# Substitutions in a minibinder against a PilN domain-containing protein

The target was a PilN domain-containing protein from a Deltaproteobacteria bacterium.

Target sequence: MIDDLTKKKVGPVKIMESLSLATPARLWLTEFRESGGNLTLAGLAVDNQTVADFLKSLATSAYFANVDLVETTQVEQEGVPLKKFSIRSQLLYQAALPPASPQKPAAPPAPAKGGK

Starting binder sequence: NNTANVDFEALASMDSDEEVDKLAKKLAKEGVTLEQIKNSAKEYMKKKDPSYARVVELHYDKFKKAVPYMKSSRLQIKQFLKIVRILPNYFLN

Predicted complex (target, then binder):
């Protein structure tokens, strides 16, 4: 359950501003669906590197967590090859001050000890 | 003359690619530019909250960088309409 969203909305403005900042040139969104903090994004990009840049930018934002590339496929639009992508993420509704440091990732998995 | 006659409430309820494409075809035939659509969307959203109009401009500025990858004005308009329809749905629930 998302933390008391109805009383302490981050605000659609901040979410959509952050999304525009994270969006690379040569990528455009065609779908934005949000329900209960679960976000689905879809769109087109000129190449896979542009999609990867978008994922990285979203993952560094304070508003998007668990950013996951669901699918990419090559499509052709007016003879131009493009990458159609679908991304899932969770929206973080934070009313408190941002952290002073970058969002800490989960510790990487330790190498298996004693195992080969 | 800096705006276009677009029914943004109707656009927000368009779920099918075909409906958006039909609107894009009409606007392209009428010679409507992306800037005119953006200005009309800003005015529509400004009635709700001035900060929503700024969000329209931000997404338009990003979309403009993608325009060279779309050859026809109909396609450019269609894809921009898909972006614009997101905003009322999200801001208004």
């Amino acid at each position: 359950m998302i933390d008391d969203l109805t009383k302490k909305k981050v605000g659609p403005v901040k979410i959509m501003e952050s999304l525009s900042l994270a969006t690379p040139a040569r990528l455009w969104l065609t779908e934005f669906r949000e329900s209960g903090g679960n976000l689905t994004l879809a769109g087109l990009a000129v190449d896979n590197q542009t999609v990867a840049d978008f994922l990285k930018s979203l993952a560094t934002s304070a508003y998007f967590a668990n950013v996951d590339l669901v699918e990419t496929t090559q499509v052709e639009q007016e003879g131009v090859p493009l990458k159609k992508f679908s991304i899932r993420s969770q929206l973080l509704y934070q009313a408190a001050l941002p952290p002073a440091s970058p969002q800490k990732p989960a510790a990487p998995p330790a190498p298996a000890k004693g195992g080969k | 003359n800096n705006t276009a006659n677009v029914d943004f409430e109707a656009l927000a309820s368009m779920d099918s690619d075909e409906e958006v494409d039909k609107l894009a075809k009409k606007l392209a035939k009428e010679g409507v530019t992306l800037e005119q659509i953006k200005n009309s969307a800003k005015e529509y959203m400004k009635k709700k909250d001035p900060s929503y109009a700024r969000v329209v401009e931000l997404h338009y500025d990003k979309f403009k960088k993608a325009v060279p990858y779309m050859k026809s004005s109909r396609l450019q308009i269609k894809q921009f309409l898909k972006i614009v329809r997101i905003l009322p749905n999200y801001f208004l629930n």

All structures and binding changes were computational predictions, not measurements.

## 1. L58Q, Y69N and K82Q

In the starting binder, L58 lay against target E17, loop residue Y69 against target R26, W28 and V46, and K82 against target T30. Predicted affinity fell far behind that of the parent sequence (the best design so far, retained unless stated otherwise). Q58 and Q82 kept their partners, but N69 reached only V46, suggesting that the aromatic ring was missed.

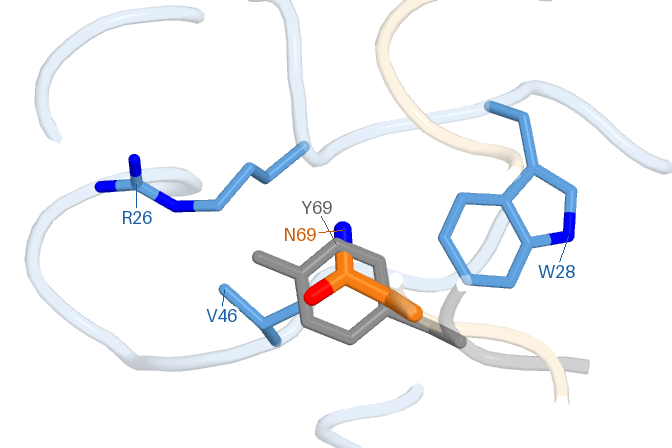
Y69N beside target R26, W28 and V46, with the old side chain gray, the new one orange and target residues blue. In every panel, a dashed line is a polar contact in that particular model; some don't hold up in repeat predictions, and the text doesn't count them.

## 2. Q79N and K82L

In binder helix 5, Q79 touched target W28 and hydrogen-bonded to target Q77, while K82 met target T30. Binding was expected to be on par with the parent's. The shorter N79 lost the hydrogen bond, but both packing contacts survived, so neither that bond nor the lysine charge appeared essential.

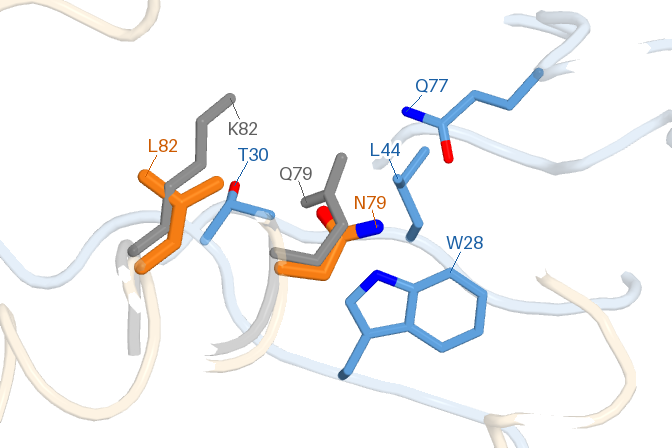
Q79N and K82L with target W28, T30 and Q77.

## 3. M70R and L87W

Binder M70, in the loop, rested on target W28, and L87, in helix 5, on target M16. The substitutions made for a far worse predicted binder. No reliable pose emerged; added charge or bulk at these hydrophobic contacts may have been responsible.

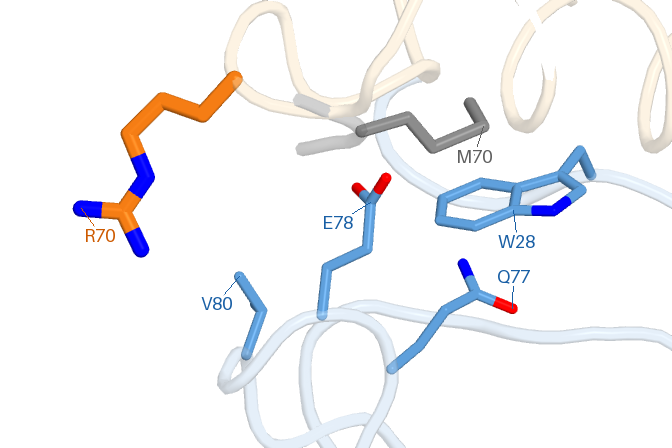
M70R, overlaid on the earlier pose, with target W28, Q77 and E78.

## 4. L75N and Y90F

In binder helix 5, L75 contacted target Q77 and E78, and Y90 contacted target P12, I15, M16, F32 and E34. The modelled interaction was reinforced, and this design became the parent sequence. N75 hydrogen-bonded to both polar partners, while F90 exchanged E34 for target L91 and Y93. Each plausibly matched its surroundings better, although their contributions were not separated.

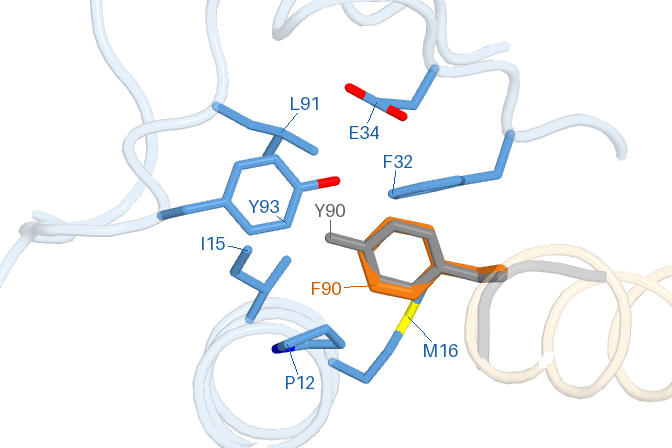
Y90F among target P12, I15, M16, F32 and L91.

## 5. K25E and H59M

Binder H59, in helix 4, hydrogen-bonded to the target M16 backbone and touched target L19 and S20; K25 made no lasting contact. Predicted binding suffered. M59 touched only M16, without the hydrogen bond, but the charge reversal at position 25 could also have mattered.

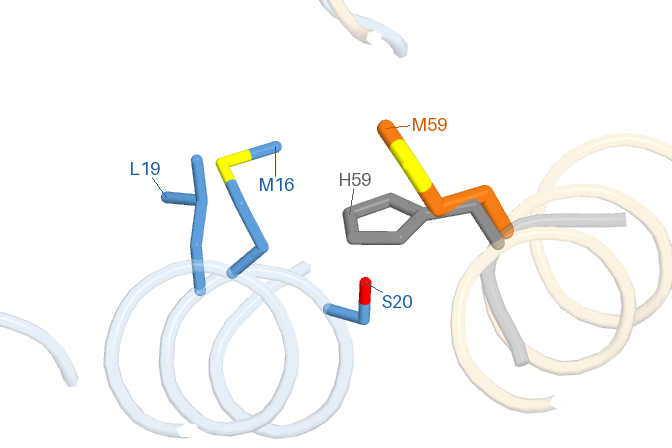
H59M with target M16, L19 and S20.

## 6. H59M and K64I

The same histidine was replaced alongside binder K64, a helix 4 residue without stable target contacts. This variant was predicted to bind less avidly than the parent. M59 again reached only target M16, and binder L87 and F90 lost target M16 and Y93, respectively, possibly reflecting altered seating.

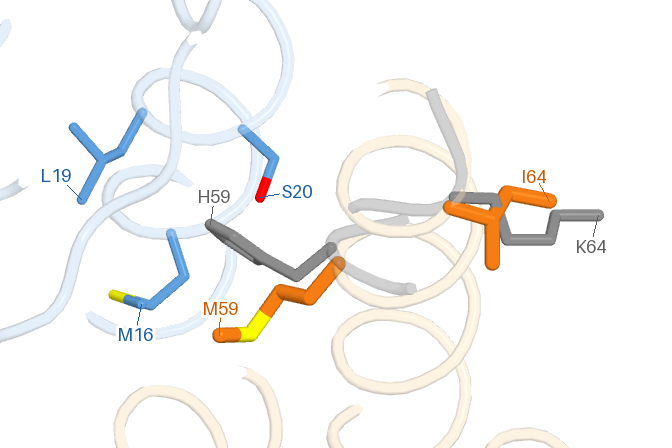
H59M and K64I with target M16, L19 and S20.

## 7. K65E and A66L

In binder helix 4, K65 adjoined target A25 and A66 adjoined target W28. Computed affinity came out far behind the parent's. E65 only grazed A25, while L66 spread across target R26, L27 and W28. Binder H59 lost its hydrogen bond, suggesting that the larger leucine displaced the helix.

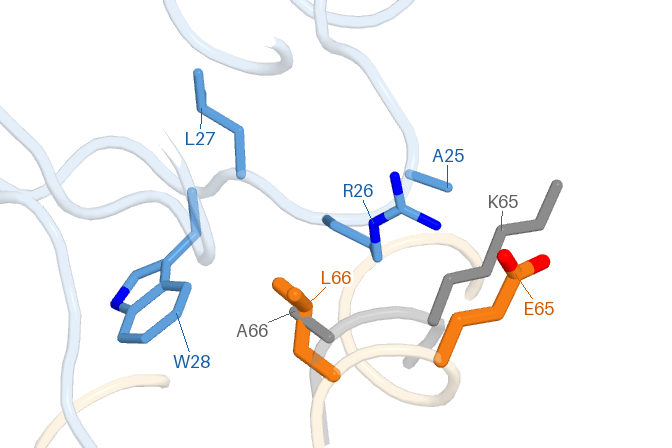
K65E and A66L with target A25, R26, L27 and W28.

## 8. A66F, Q79L and I86V

Binder A66 and Q79 both touched target W28, Q79 also hydrogen-bonding to it, and I86 lay on target strand residues E31 and F32. Binding was expected to be far weaker than the parent's. The complex could not be modelled reliably, leaving crowding by F66 and the lost Q79 amide as possible causes.

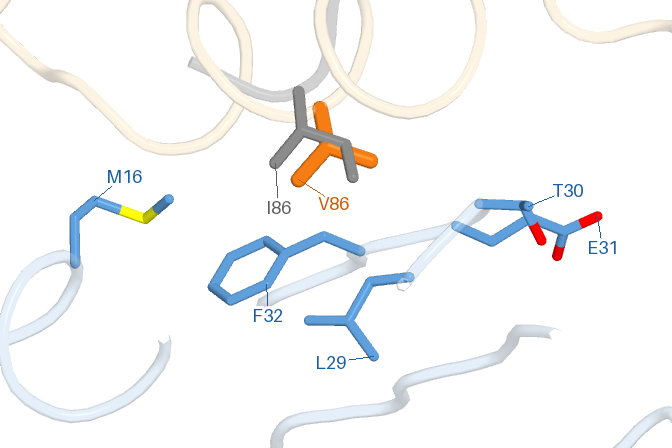
I86V with target T30, E31 and F32.

## 9. H59N, S72G and F91K

Binder H59 engaged target M16, L19 and S20, loop residue S72 hydrogen-bonded to target E78, and F91 covered target P12, V13 and M16. The result was a much poorer predicted binder. N59 bonded to S20, but G72 and K91 disengaged, and binder K71 lost its bonds to E78. Both the polar loop anchor and hydrophobic packing were probably compromised.

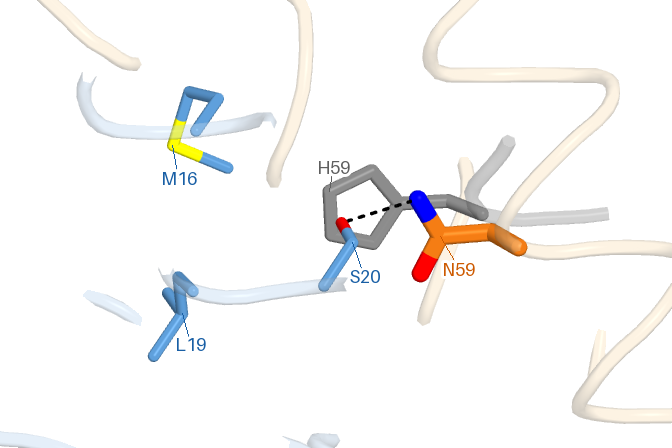
H59N with target M16, L19 and S20.

## 10. H59M, S73A and P88L

Binder H59 contacted target M16, L19 and S20, whereas S73 and P88, in helix 5, had no persistent partners. The predicted interaction was strengthened, and this design became the parent sequence. M59 packed against M16 and S20, and binder I86 gained target L29. Because H59M had also accompanied losses, the other substitutions may have helped indirectly: alanine and leucine favor helices more than serine and proline do.

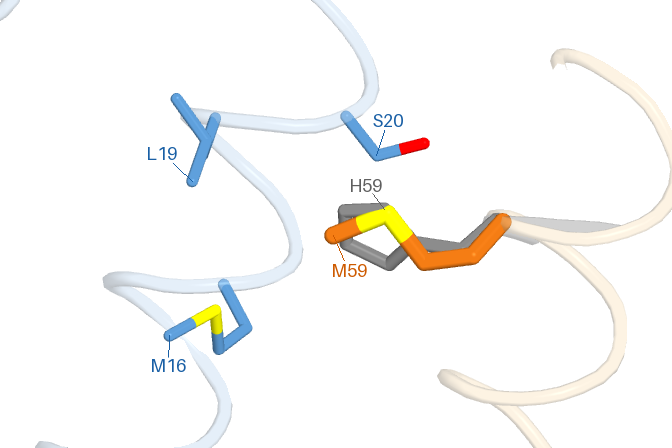
H59M beside target M16, L19 and S20.

## 11. N75L and F91L

Binder N75 hydrogen-bonded to target Q77 and E78, and F91 lay over target P12, V13 and M16. Modelled binding declined. L75 kept both neighbors but could not form those bonds, and binder L91 held no stable contact; either loss could have contributed.

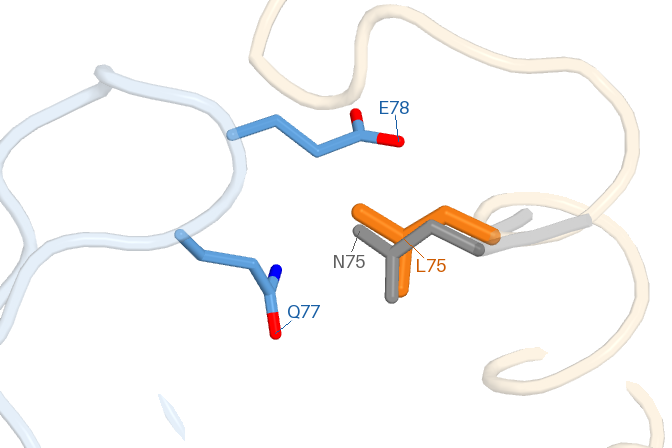
N75L with target Q77 and E78.

## 12. M59F, K71P and F91L

Binder M59 touched target M16 and S20, K71 touched target V80 and bonded through its backbone to target E78, and F91 covered target P12, V13 and M16. This variant was predicted to bind about as well as the parent. F59 added target L19, while P71, lacking an amide hydrogen, kept only the packing. Binder L91 now retained all three partners, suggesting that leucine could suffice, depending on context.

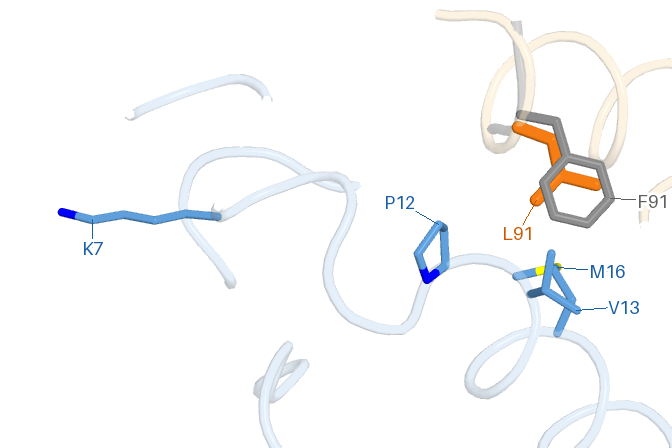
F91L with target P12, V13 and M16.

## 13. M59Y, F90M and L92F

Binder M59 met target M16 and S20, F90 occupied the hydrophobic patch around target M16 and F32, and L92 had no stable partner. Predicted affinity came out even with the parent's. Y59 hydrogen-bonded to the backbone of M16 and S20, and M90 lost only target L91, so an aromatic ring seemed dispensable at position 90.

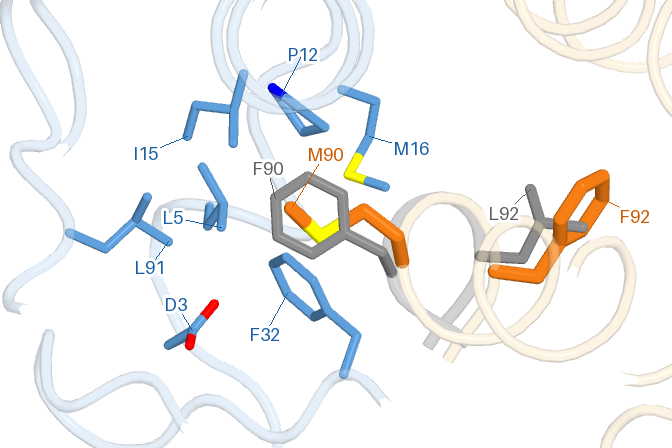
F90M and L92F with target P12, I15, M16 and F32.

## 14. R54F, K71L and L87V

Binder R54, in helix 4, formed a salt bridge with target E17; K71 contacted target E78 and V80, and L87 target M16. Binding was expected to be weaker than the parent's. L71 preserved its contacts, but F54 merely packed on target V13 and E17, and the shorter V87 fell away from M16. The lost charge pair and packing were the likelier causes.

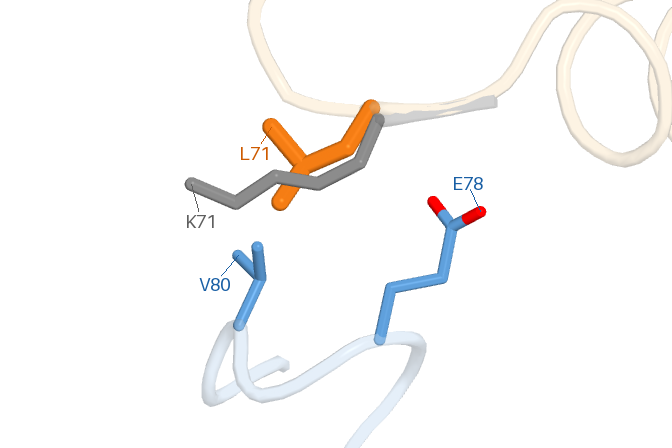
K71L with target E78 and V80.

## 15. S51D, K71I and L92F

Binder S51, in helix 4, touched target V13, K71 engaged target E78 and V80, and L92 lacked lasting contacts. The substitutions left predicted binding essentially unchanged. All these contacts persisted, including the backbone bond from position 71, which evidently did not require lysine.

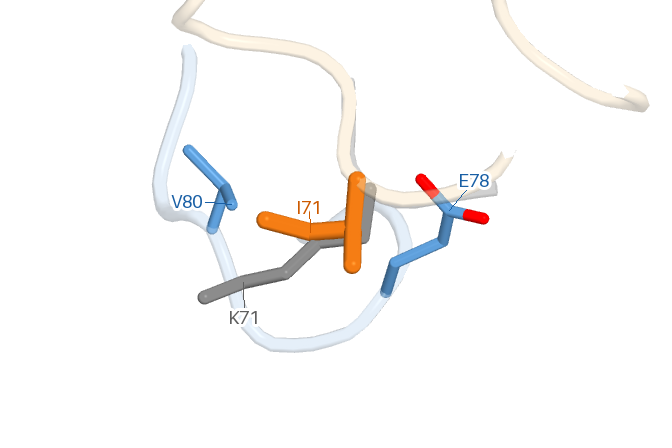
K71I with target E78 and V80.

## 16. K48Y, M59H and K65L

Binder M59 lay against target M16 and S20, and K65 against target A25; K48 had no regular partner. The modelled interaction was about as strong as before. H59 regained its bond to the M16 backbone and L65 kept A25, further suggesting that methionine alone had not driven the gain in design 10.

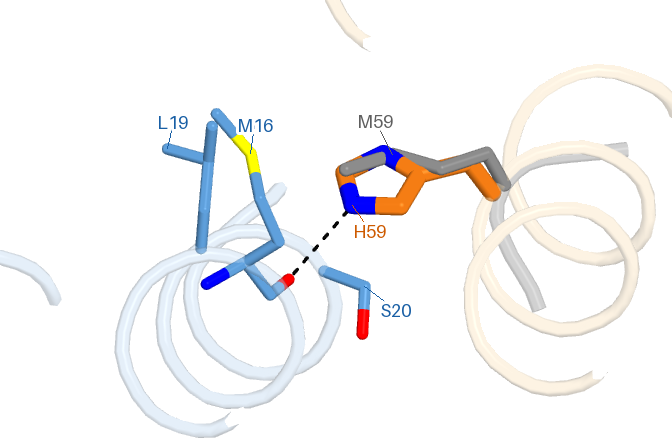
M59H with target M16, L19 and S20.

## 17. A66V and I86F

Binder A66 abutted target W28, and I86 ran along the target strand from L29 to F32. Predicted binding deteriorated. V66 added target R26 and L27, while F86 kept only F32 from the strand and reached target M16. Extra bulk at either position may have spoiled the fit.

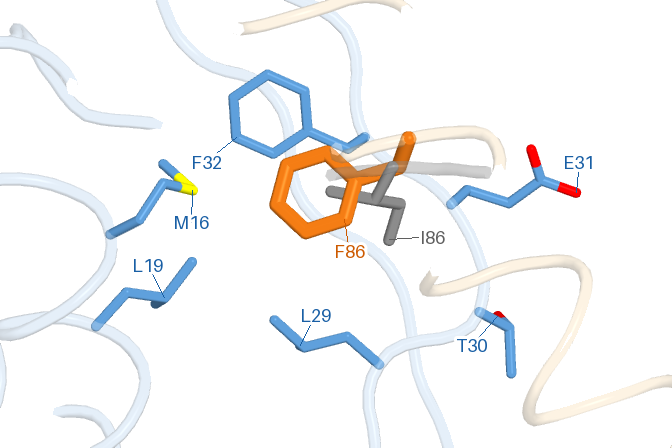
I86F with target M16 and L29 through F32.

## 18. I83G and F90V

In binder helix 5, I83 only brushed target W28 and L29, while F90 contacted target P12, I15, M16, F32 and L91. This variant was predicted to bind about as avidly as the parent. G83 grazed L29, and V90 kept just M16 and F32. New contacts from binder V55, L58 and K62 to the target helix may have compensated.

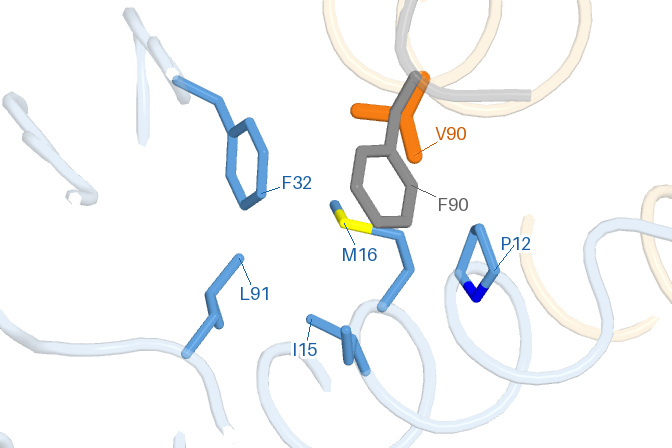
F90V with target P12, I15, M16, F32 and L91.

## 19. R54Y, M70S and N93Q

Binder R54 paired with target E17, M70 rested on target W28, and N93 scarcely reached target K7. Computed affinity came out behind the parent's. Y54 replaced the salt bridge with a hydrogen bond, S70 left W28 to bond with target E78, and Q93 made no stable contact. The new bonds probably did not repay the lost charge pairing and hydrophobic cover.

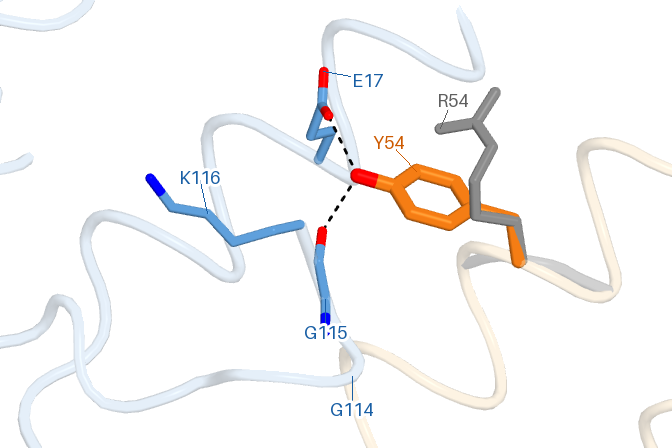
R54Y near target E17, with the old binder overlaid on the new pose.

## Final design and target preferences

Design 10 was the best overall, carrying H59M, S73A, L75N, P88L and Y90F. Its interface was modelled confidently, and its predicted binding far exceeded that of the starting binder.

Final binder sequence: NNTANVDFEALASMDSDEEVDKLAKKLAKEGVTLEQIKNSAKEYMKKKDPSYARVVELMYDKFKKAVPYMKSARNQIKQFLKIVRILLNFFLN

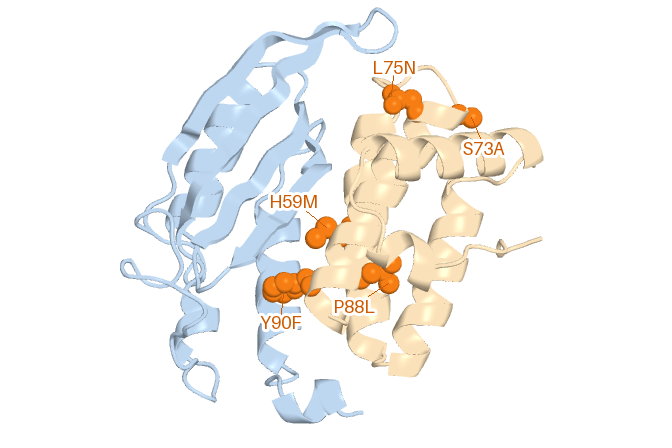
The final complex, with the target pale blue, the binder pale orange and substituted side chains as orange spheres.

The predictions favored hydrophobic binder residues L87, F90 and F91 around target M16, with I86 along the neighboring strand. Target W28 was best accommodated by a small A66 alongside F63 and M70, with Y69 covering target R26 and V46. The favored polar contacts were binder R54 to target E17, S72 to target E78, and N75 to target Q77 and E78. Binder positions 59, 71 and 90 tolerated several side chains.

Because substitutions were always combined, individual effects remained inferences. The predictions nevertheless argued against enlarging binder position 66, removing the positive charge at 54, placing polar residues at 70 or lysine at 91, and markedly resizing 86 or 87.